Biochemist: How does the starting antibody Fv sit on this YqzH-like protein from Bacillaceae?

Target: MDEKFLLKMLRNSFLQYGRDLNEDPLSKDDYIQLIKKAAIEKDPNTEWYEVIEDVVYAYITNQE

Starting design: VH: QVQLVQSGAEVKKPGASVKVSCKAFGYTFTRSFSHWVRQAPGQGLEWVGWINLLYGNANYAQKFQGRVTMTRDTSISTAYMELSRLRSDDTAVYYCARNYNGKRNLGIWGQGTMVTVSS VL: DIQMTQSPSSVSASVGDRVTIACRASESVSKKLNWYQQRPGKAPQLLIYAASNLQSGVPSRFSGSGSGTDFTLTINSLQPEDFATYYCQQSFGLKGTFGGGTKLEIK

Structure prediction before any mutation:
């Protein structure tokens, strides 16, 4: 999987919800955790952008 | 424990505006989206839009674009929906609702606010 | 916008019956489909999220299934408190659209 493509999806997803990662970047640890979670959740019946959107949504709305 | 409490019923004339409030209790306000859903008498649910409570950006149903504005005041954990240029067919119960525990759903609902638009 | 079509618009049933309600999306919404119950005079309540997951506190007689465009809500052994209106909602896109509703009435 092209890392540049995943990063673009991540940036676009955060931007849709109102966070510009160029101005308010993720920590290195958060970036790694998000990509790892997306890879675990990806299956043959889902598109990468769906999985990225799910992990971003969960990150933004995490009450812990 | 988790609760959304909305402002009281409103009666408006055509052409006026209405601003409904939705105060949140029992959770971290900015780590959620506030959705607004309306229901005309005897009709189904109609999604109006959402606001990200941290950044304040919003997304509206096309039908309401240009007439609806969603805002929030994080200092009092309150979301707002303002609908302008009211028409009689805007008469409805307006609900606020939010996602729950990181899931794409409307797990928590306010009690609803009746807005009546009559000449 | 993604269109959501529910059928039937109303159904008449007796306590103890099995009831099935259908929801169809105009394009694939993957598993991003929620079901809500609305009792008369009350706000909607979430029953099922992500097509098949029961919300906490929802009785096991409720179940959901489907993926893509076709989804089903099933109520086994209908109880008096289940007479209400049921709505599906897609949460795949940024704009969460609802189906038209299915009113479940006592026979």
């Amino acid at each position: 999987m092209d890392e540049k493509f995943l990063l673009k999806m991540l940036r676009n997803s955060f931007l849709q919800y109102g966070r510009d990662l160029n101005e308010d970047p993720l920590s290195k640890d958060d970036y790694i955790q998000l990509i790892k979670k997306a890879a675990i959740e990806k299956d043959p019946n889902t598109e990468w952008y769906e999985v990225i959107e799910d992990v971003v949504y969960a990150y933004i709305t995490n009450q812990e | 424990q988790v609760q959304l409490v909305q402002s009281g019923a409103e009666v408006k004339k055509p052409g006026a505006s209405v601003k409904v409030s939705c105060k949140a209790f029992g959770y971290t306000f900015t780590r959620s989206f506030s959705h607004w859903v309306r229901q005309a008498p005897g009709q189904g649910l109609e999604w109006v839009g959402w606001i990200n409570l941290l950044y304040g950006n919003a997304n509206y149903a096309q039908k309401f674009q240009g007439r609806v504005t969603m805002t929030r005041d994080t200092s009092i954990s309150t979301a707002y929906m303002e609908l302008s240029r009211l028409r009689s067919d805007d008469t409805a119960v307006y609900y606020c609702a939010r996602n729950y525990n990181g899931k794409r759903n409307l797990g928590i609902w306010g009690q609803g606010t009746m807005v009546t638009v009559s000449s | 916008d993604i269109q959501m079509t529910q059928s039937p618009s109303s159904v008449s049933a007796s306590v103890g019956d099995r009831v099935t309600i259908a929801c169809r999306a105009s394009e694939s919404v993957s598993k991003k489909l929620n079901w809500y119950q609305q009792r008369p005079g009350k706000a909607p309540q979430l029953l099922i999220y992500a097509a098949s997951n029961l919300q906490s506190g929802v009785p096991s007689r409720f179940s959901g299934s489907g993926s893509g465009t076709d989804f089903t809500l099933t109520i086994n052994s209908l109880q008096p408190e289940d007479f209400a209106t049921y709505y599906c909602q897609q949460s795949f896109g940024l704009k969460g659209t609802f189906g038209g509703g299915t009113k479940l009435e006592i026979k």

Structural biologist: Heavy-chain F33 lies against target Y17, Y57, I60 and T61, while heavy-chain R104 and light-chain K32 face an acidic helix. Numbering runs sequentially along each chain. All structures and outcomes here are computed, not measured.

Biochemist: With that as the reference, what about heavy-chain Y to S at position 27, W to S at 50 and K to I at 103?

Structural biologist: The design ranks worse. The serines lose the aromatic packing on target Q63 and Y17, while position 103 still only grazes target Y57.

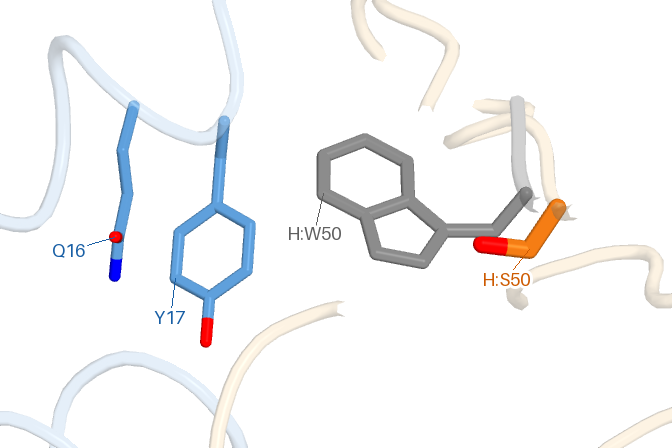
Heavy-chain W to S at position 50, with the old side chain gray, the new orange, and target Q16 and Y17 blue. In every panel, a dashed line is a polar contact in that particular model; the text follows the consensus of the predictions, so the two can differ.

Biochemist: Heavy-chain R to I at position 104, with light-chain S to R at 30?

Structural biologist: The predicted effect is strongly negative. Isoleucine keeps target Y57 but loses the salt bridges to E53 and D54 and the hydrogen bond to Y17. The new arginine pairs with target E50 and D54, apparently without compensating.

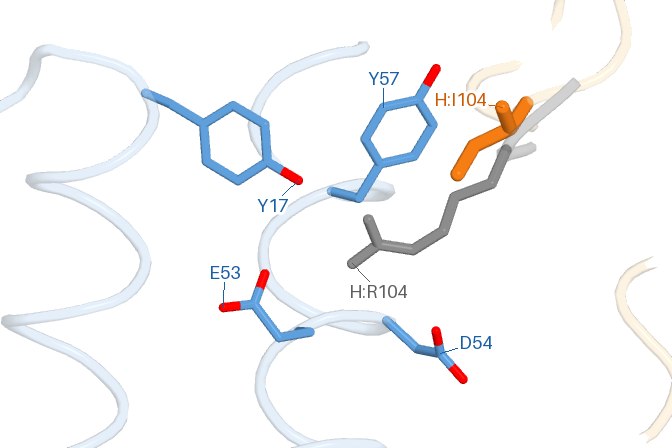
Heavy-chain R to I at position 104, near target E53, D54 and Y57.

Biochemist: Heavy-chain R to T at position 31, F to V at 33 and G to Y at 102?

Structural biologist: The calculation strongly disfavors them. The arginine bonded to target N62 and the phenylalanine covered the patch around Y57. No reliable placement emerges, so the new contacts are unknown.

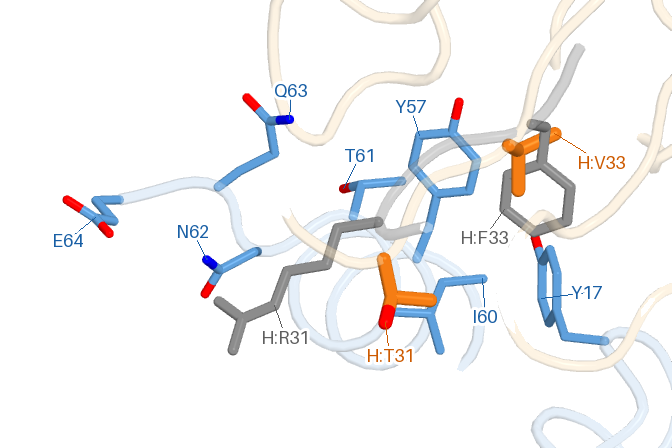
Heavy-chain R to T at position 31 and F to V at 33, with target Y57 and N62.

Biochemist: Heavy-chain R to K at position 31 and Y to W at 55, plus light-chain L to I at 94?

Structural biologist: They are predicted to diminish binding. Tryptophan adds target F14, Y17 and I60 but drops the D24 hydrogen bond. Lysine loses the bonds to target N62 and Q63, and isoleucine leaves Y17.

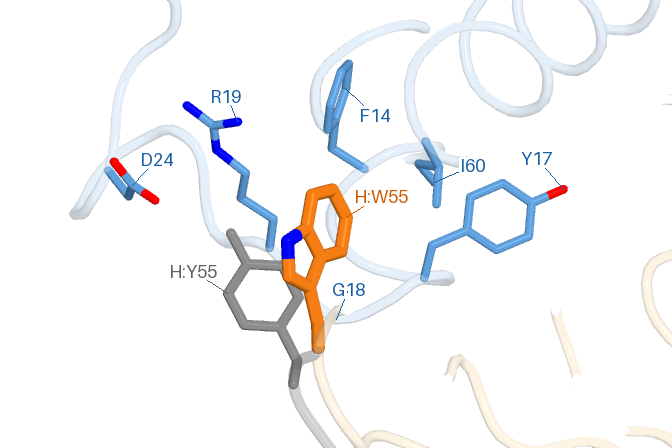
Heavy-chain Y to W at position 55, near target F14, R19 and D24.

Biochemist: Heavy-chain Y to V at position 55, with light-chain L to W at 94?

Structural biologist: This ranks far worse. Valine keeps target G18 but no longer reaches R19 or D24. Tryptophan trades packing on target Y17 for a hydrogen bond to Q16.

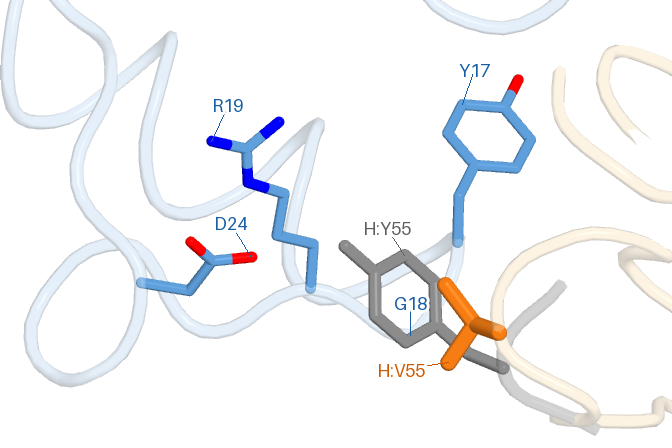
Heavy-chain Y to V at position 55, near target G18, R19 and D24.

Biochemist: Heavy-chain F to Y at position 33 and G to E at 102, plus light-chain K to R at 32?

Structural biologist: These are heavily disfavored. The phenylalanine and glycine lay by target Y57, and the lysine paired with D54. The new complex is too uncertain for contacts to explain the result.

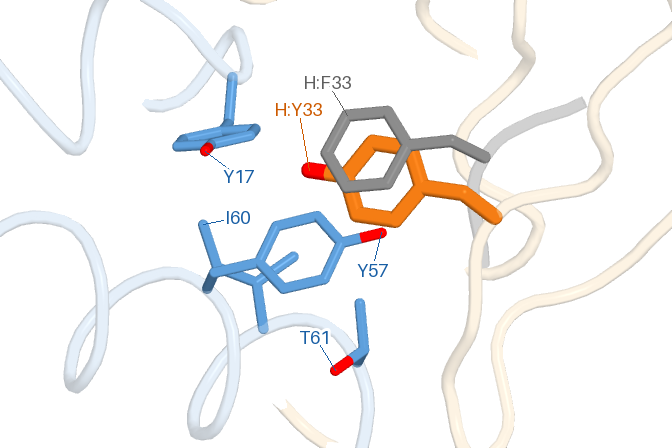
Heavy-chain F to Y at position 33, with target Y17 and Y57.

Biochemist: Heavy-chain R to M at position 31, N to I at 99 and R to K at 104?

Structural biologist: Predicted binding diminishes sharply. Lysine bridges to target E53 but not D54, suggesting that charge alone cannot replace arginine's broad, forked tip. Methionine loses the bonds to target N62 and Q63, and isoleucine loses T61.

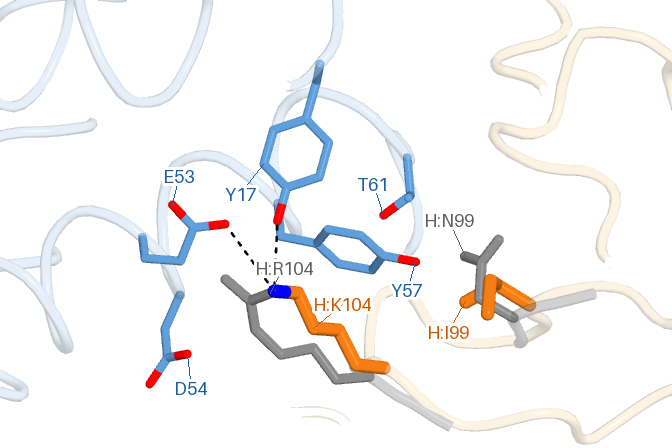
Heavy-chain R to K at position 104 and N to I at 99, near target E53, D54 and Y57.

Biochemist: Heavy-chain Y to F at position 55 and R to G at 104, plus light-chain K to E at 32?

Structural biologist: The design ranks much worse. Salt bridges to target E53 and D54 vanish, and those acids probably repel the glutamate. The antibody sits differently, with phenylalanine on target Y17 and I60.

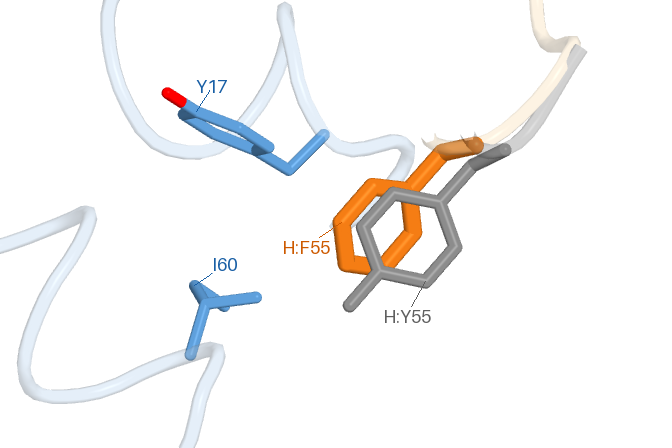
Heavy-chain Y to F at position 55, near target Y17 and I60, with the old binder overlaid on the new pose.

Biochemist: Heavy-chain Y to R at position 27, F to L at 33 and N to A at 57?

Structural biologist: This ranks better and becomes the reference. Leucine keeps target Y17, Y57 and T61, though not I60, and heavy-chain N99 gains a hydrogen bond to target T61. Arginine leaves target Q63 and alanine only brushes G18, so contacts explain the gain poorly.

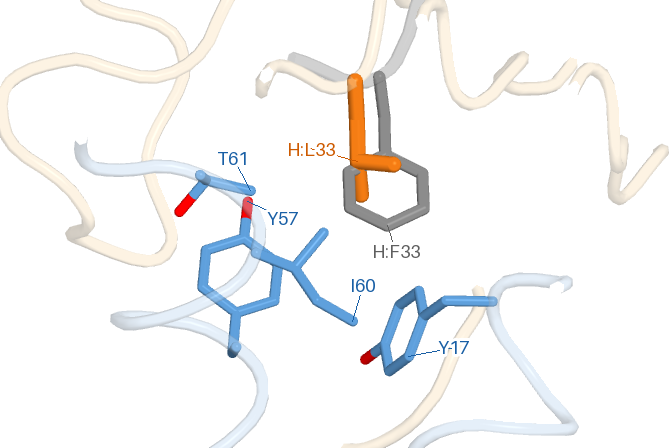
Heavy-chain F to L at position 33, near target Y17, Y57 and T61.

Biochemist: Heavy-chain N to P at position 99 and N to S at 101?

Structural biologist: The pair is predicted to boost binding, and both are kept. Proline rests on target T61, giving up asparagine's hydrogen bonds there and its Y57 packing. Position 101, previously unengaged, now bonds to target N62 and the Q63 backbone, which may outweigh those losses.

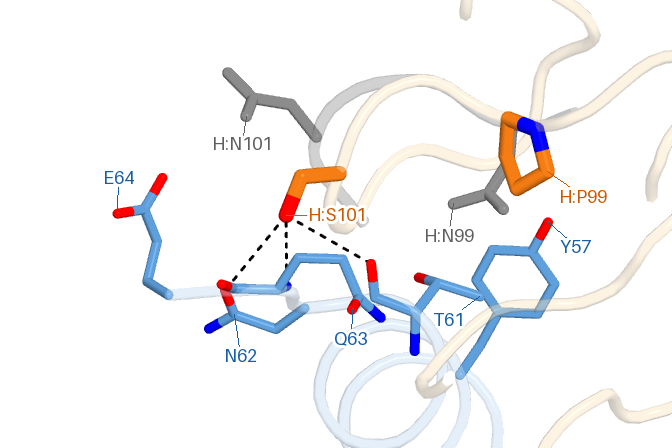
Heavy-chain N to P at position 99 and N to S at 101, near target T61, N62 and Q63.

Biochemist: Heavy-chain R to T at position 31 and G to V at 102?

Structural biologist: The predicted effect is negative. In this reference, the arginine bonds to the backbone of target Y59 and N62, whereas threonine only skims the surface. Valine touches target A58 and N62 but lacks glycine's backbone bonds to T61.

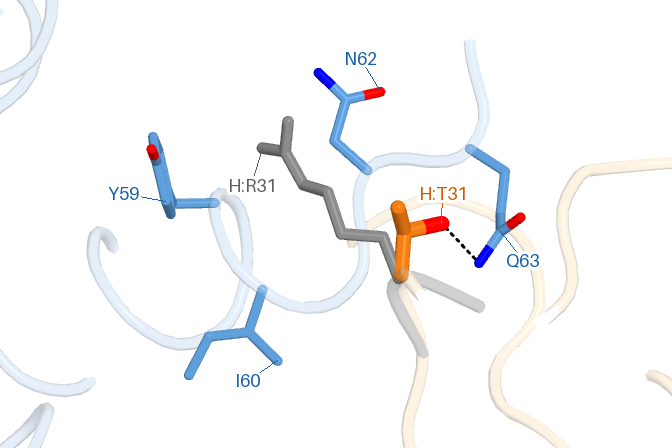
Heavy-chain R to T at position 31, near target Y59 and N62.

Biochemist: Heavy-chain F to S at position 29, R to N at 31 and G to D at 102?

Structural biologist: The calculation disfavors them. Asparagine replaces arginine's contacts with a backbone bond to target T61, while aspartate meets A58 and loses glycine's hold on T61. Position 29 stays peripheral.

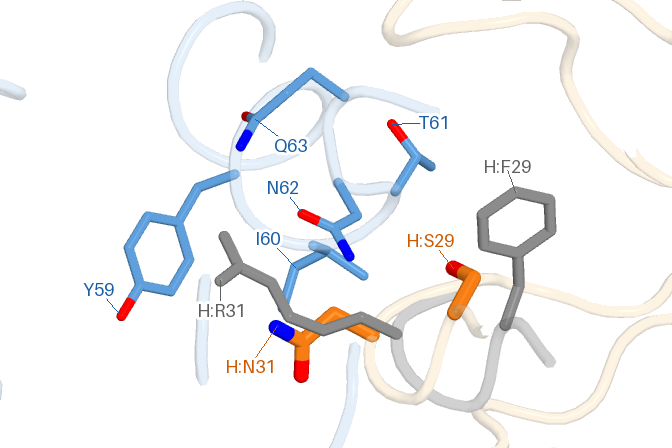
Heavy-chain R to N at position 31 and F to S at 29, near target T61 and N62.

Biochemist: Heavy-chain R to K at position 31, A to P at 57 and P to N at 99?

Structural biologist: That ranks far worse. Lysine keeps the bond to target Y59 but not those to N62 and Q63. Proline meets target G18 and asparagine bonds to T61 again, so the size of the drop is hard to explain.

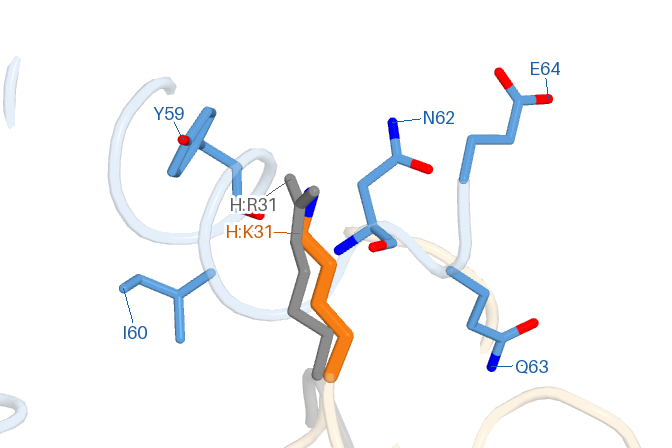
Heavy-chain R to K at position 31, near target Y59, N62 and Q63.

Biochemist: Heavy-chain L to N at position 53 and Y to N at 100, plus light-chain G to S at 96?

Structural biologist: The calculation favors this design, making it the reference. None of these positions holds the target steadily, before or after. The effect may be indirect, since heavy-chain R98, P99 and S101 gain contacts with target Q63.

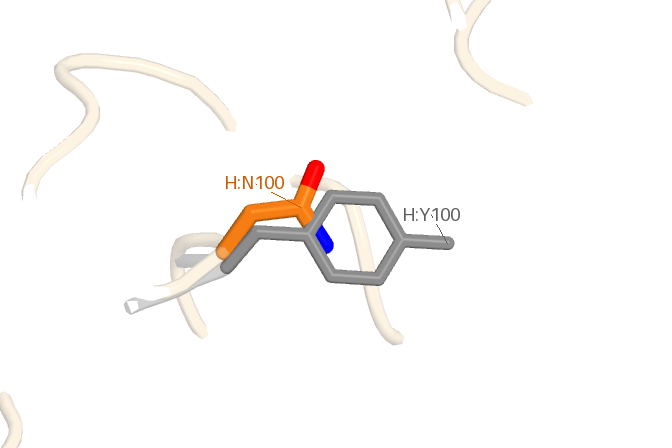
Heavy-chain Y to N at position 100, with no target residue near enough to draw.

Biochemist: Heavy-chain R to L at position 31, N to W at 52 and G to Q at 102?

Structural biologist: They are predicted to diminish binding greatly. Glutamine bonds to target A58 instead of T61, and leucine packs against N62 rather than Q63. Tryptophan adds packing but loses the bond to the target Y17 backbone, and may displace heavy-chain L33, which leaves target Y17 and Y57.

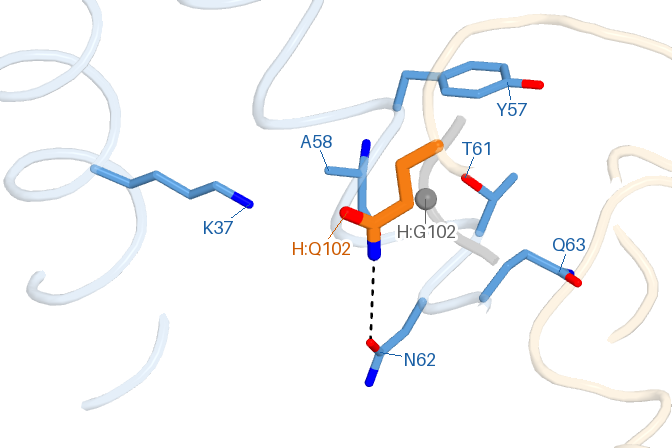
Heavy-chain G to Q at position 102, near target A58 and T61.

Biochemist: Heavy-chain L to F at position 33 and G to F at 102, plus light-chain L to Q at 94?

Structural biologist: The predicted effect is large and negative. Heavy-chain F33 regains target I60 and T61, and glutamine exchanges Q16 packing for a bond to E53. However, heavy-chain F102 lies on target A58 without the T61 bonds, and several Q63 contacts disappear.

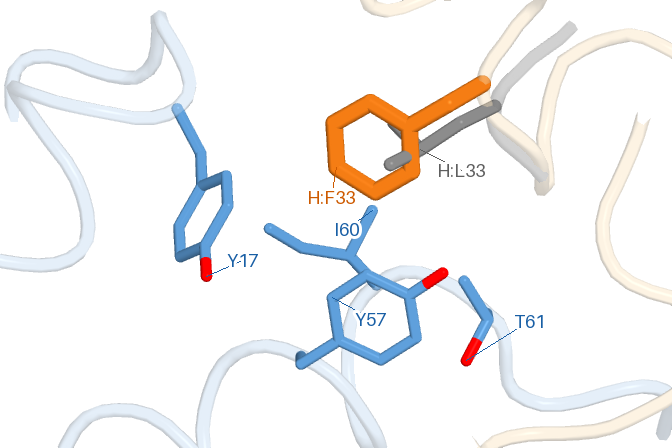
Heavy-chain L to F at position 33, near target Y57, I60 and T61.

Biochemist: Heavy-chain G to Y at position 102 and R to I at 104?

Structural biologist: This ranks much worse. Tyrosine lies against target A58 and isoleucine against Y57, but the hydrogen bonds to T61 and E53 and the D54 salt bridge are gone.

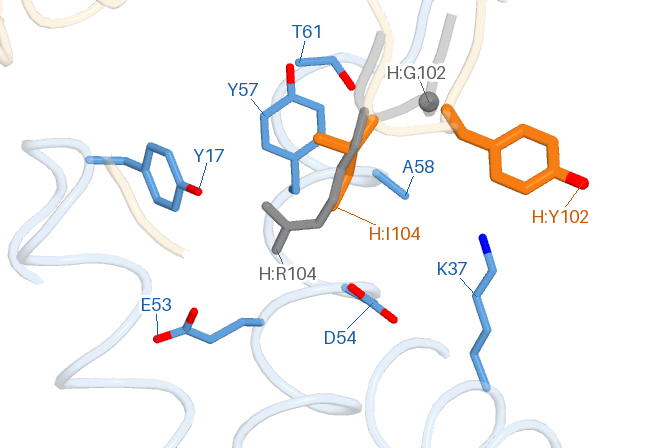
Heavy-chain R to I at position 104 and G to Y at 102, near target D54, Y57 and A58.

Biochemist: Which design is best overall?

Structural biologist: The reference carrying heavy-chain R27, L33, N53, A57, P99, N100 and S101 with light-chain S96. It ranks far better than the start, with a confidently predicted interface.

Final design: VH: QVQLVQSGAEVKKPGASVKVSCKAFGRTFTRSLSHWVRQAPGQGLEWVGWINNLYGAANYAQKFQGRVTMTRDTSISTAYMELSRLRSDDTAVYYCARPNSGKRNLGIWGQGTMVTVSS VL: DIQMTQSPSSVSASVGDRVTIACRASESVSKKLNWYQQRPGKAPQLLIYAASNLQSGVPSRFSGSGSGTDFTLTINSLQPEDFATYYCQQSFGLKSTFGGGTKLEIK

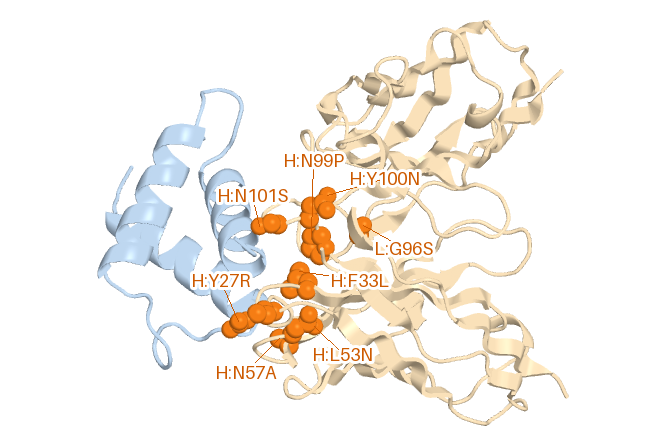
The final complex, target pale blue and binder pale orange, with mutated side chains as orange spheres.

Biochemist: What does this target want from a binder?

Structural biologist: The mutations came in groups, so individual roles are inferred. The predictions favor positive charge facing target E50, E53 and D54, supplied by heavy-chain R104 and light-chain K32. They favor hydrophobic heavy-chain L33 and W50 and light-chain L94 around target Y17, with heavy-chain N52 bonding to its backbone and heavy-chain Y55 reaching target D24.

Along target T61 to Q63, they favor a long arginine at heavy-chain 31, a small polar serine at 101 and glycine at 102, whose missing side chain probably lets the backbone approach closely. They disfavor designs that replace that glycine, remove the salt bridges or trade hydrogen bonds for bulk.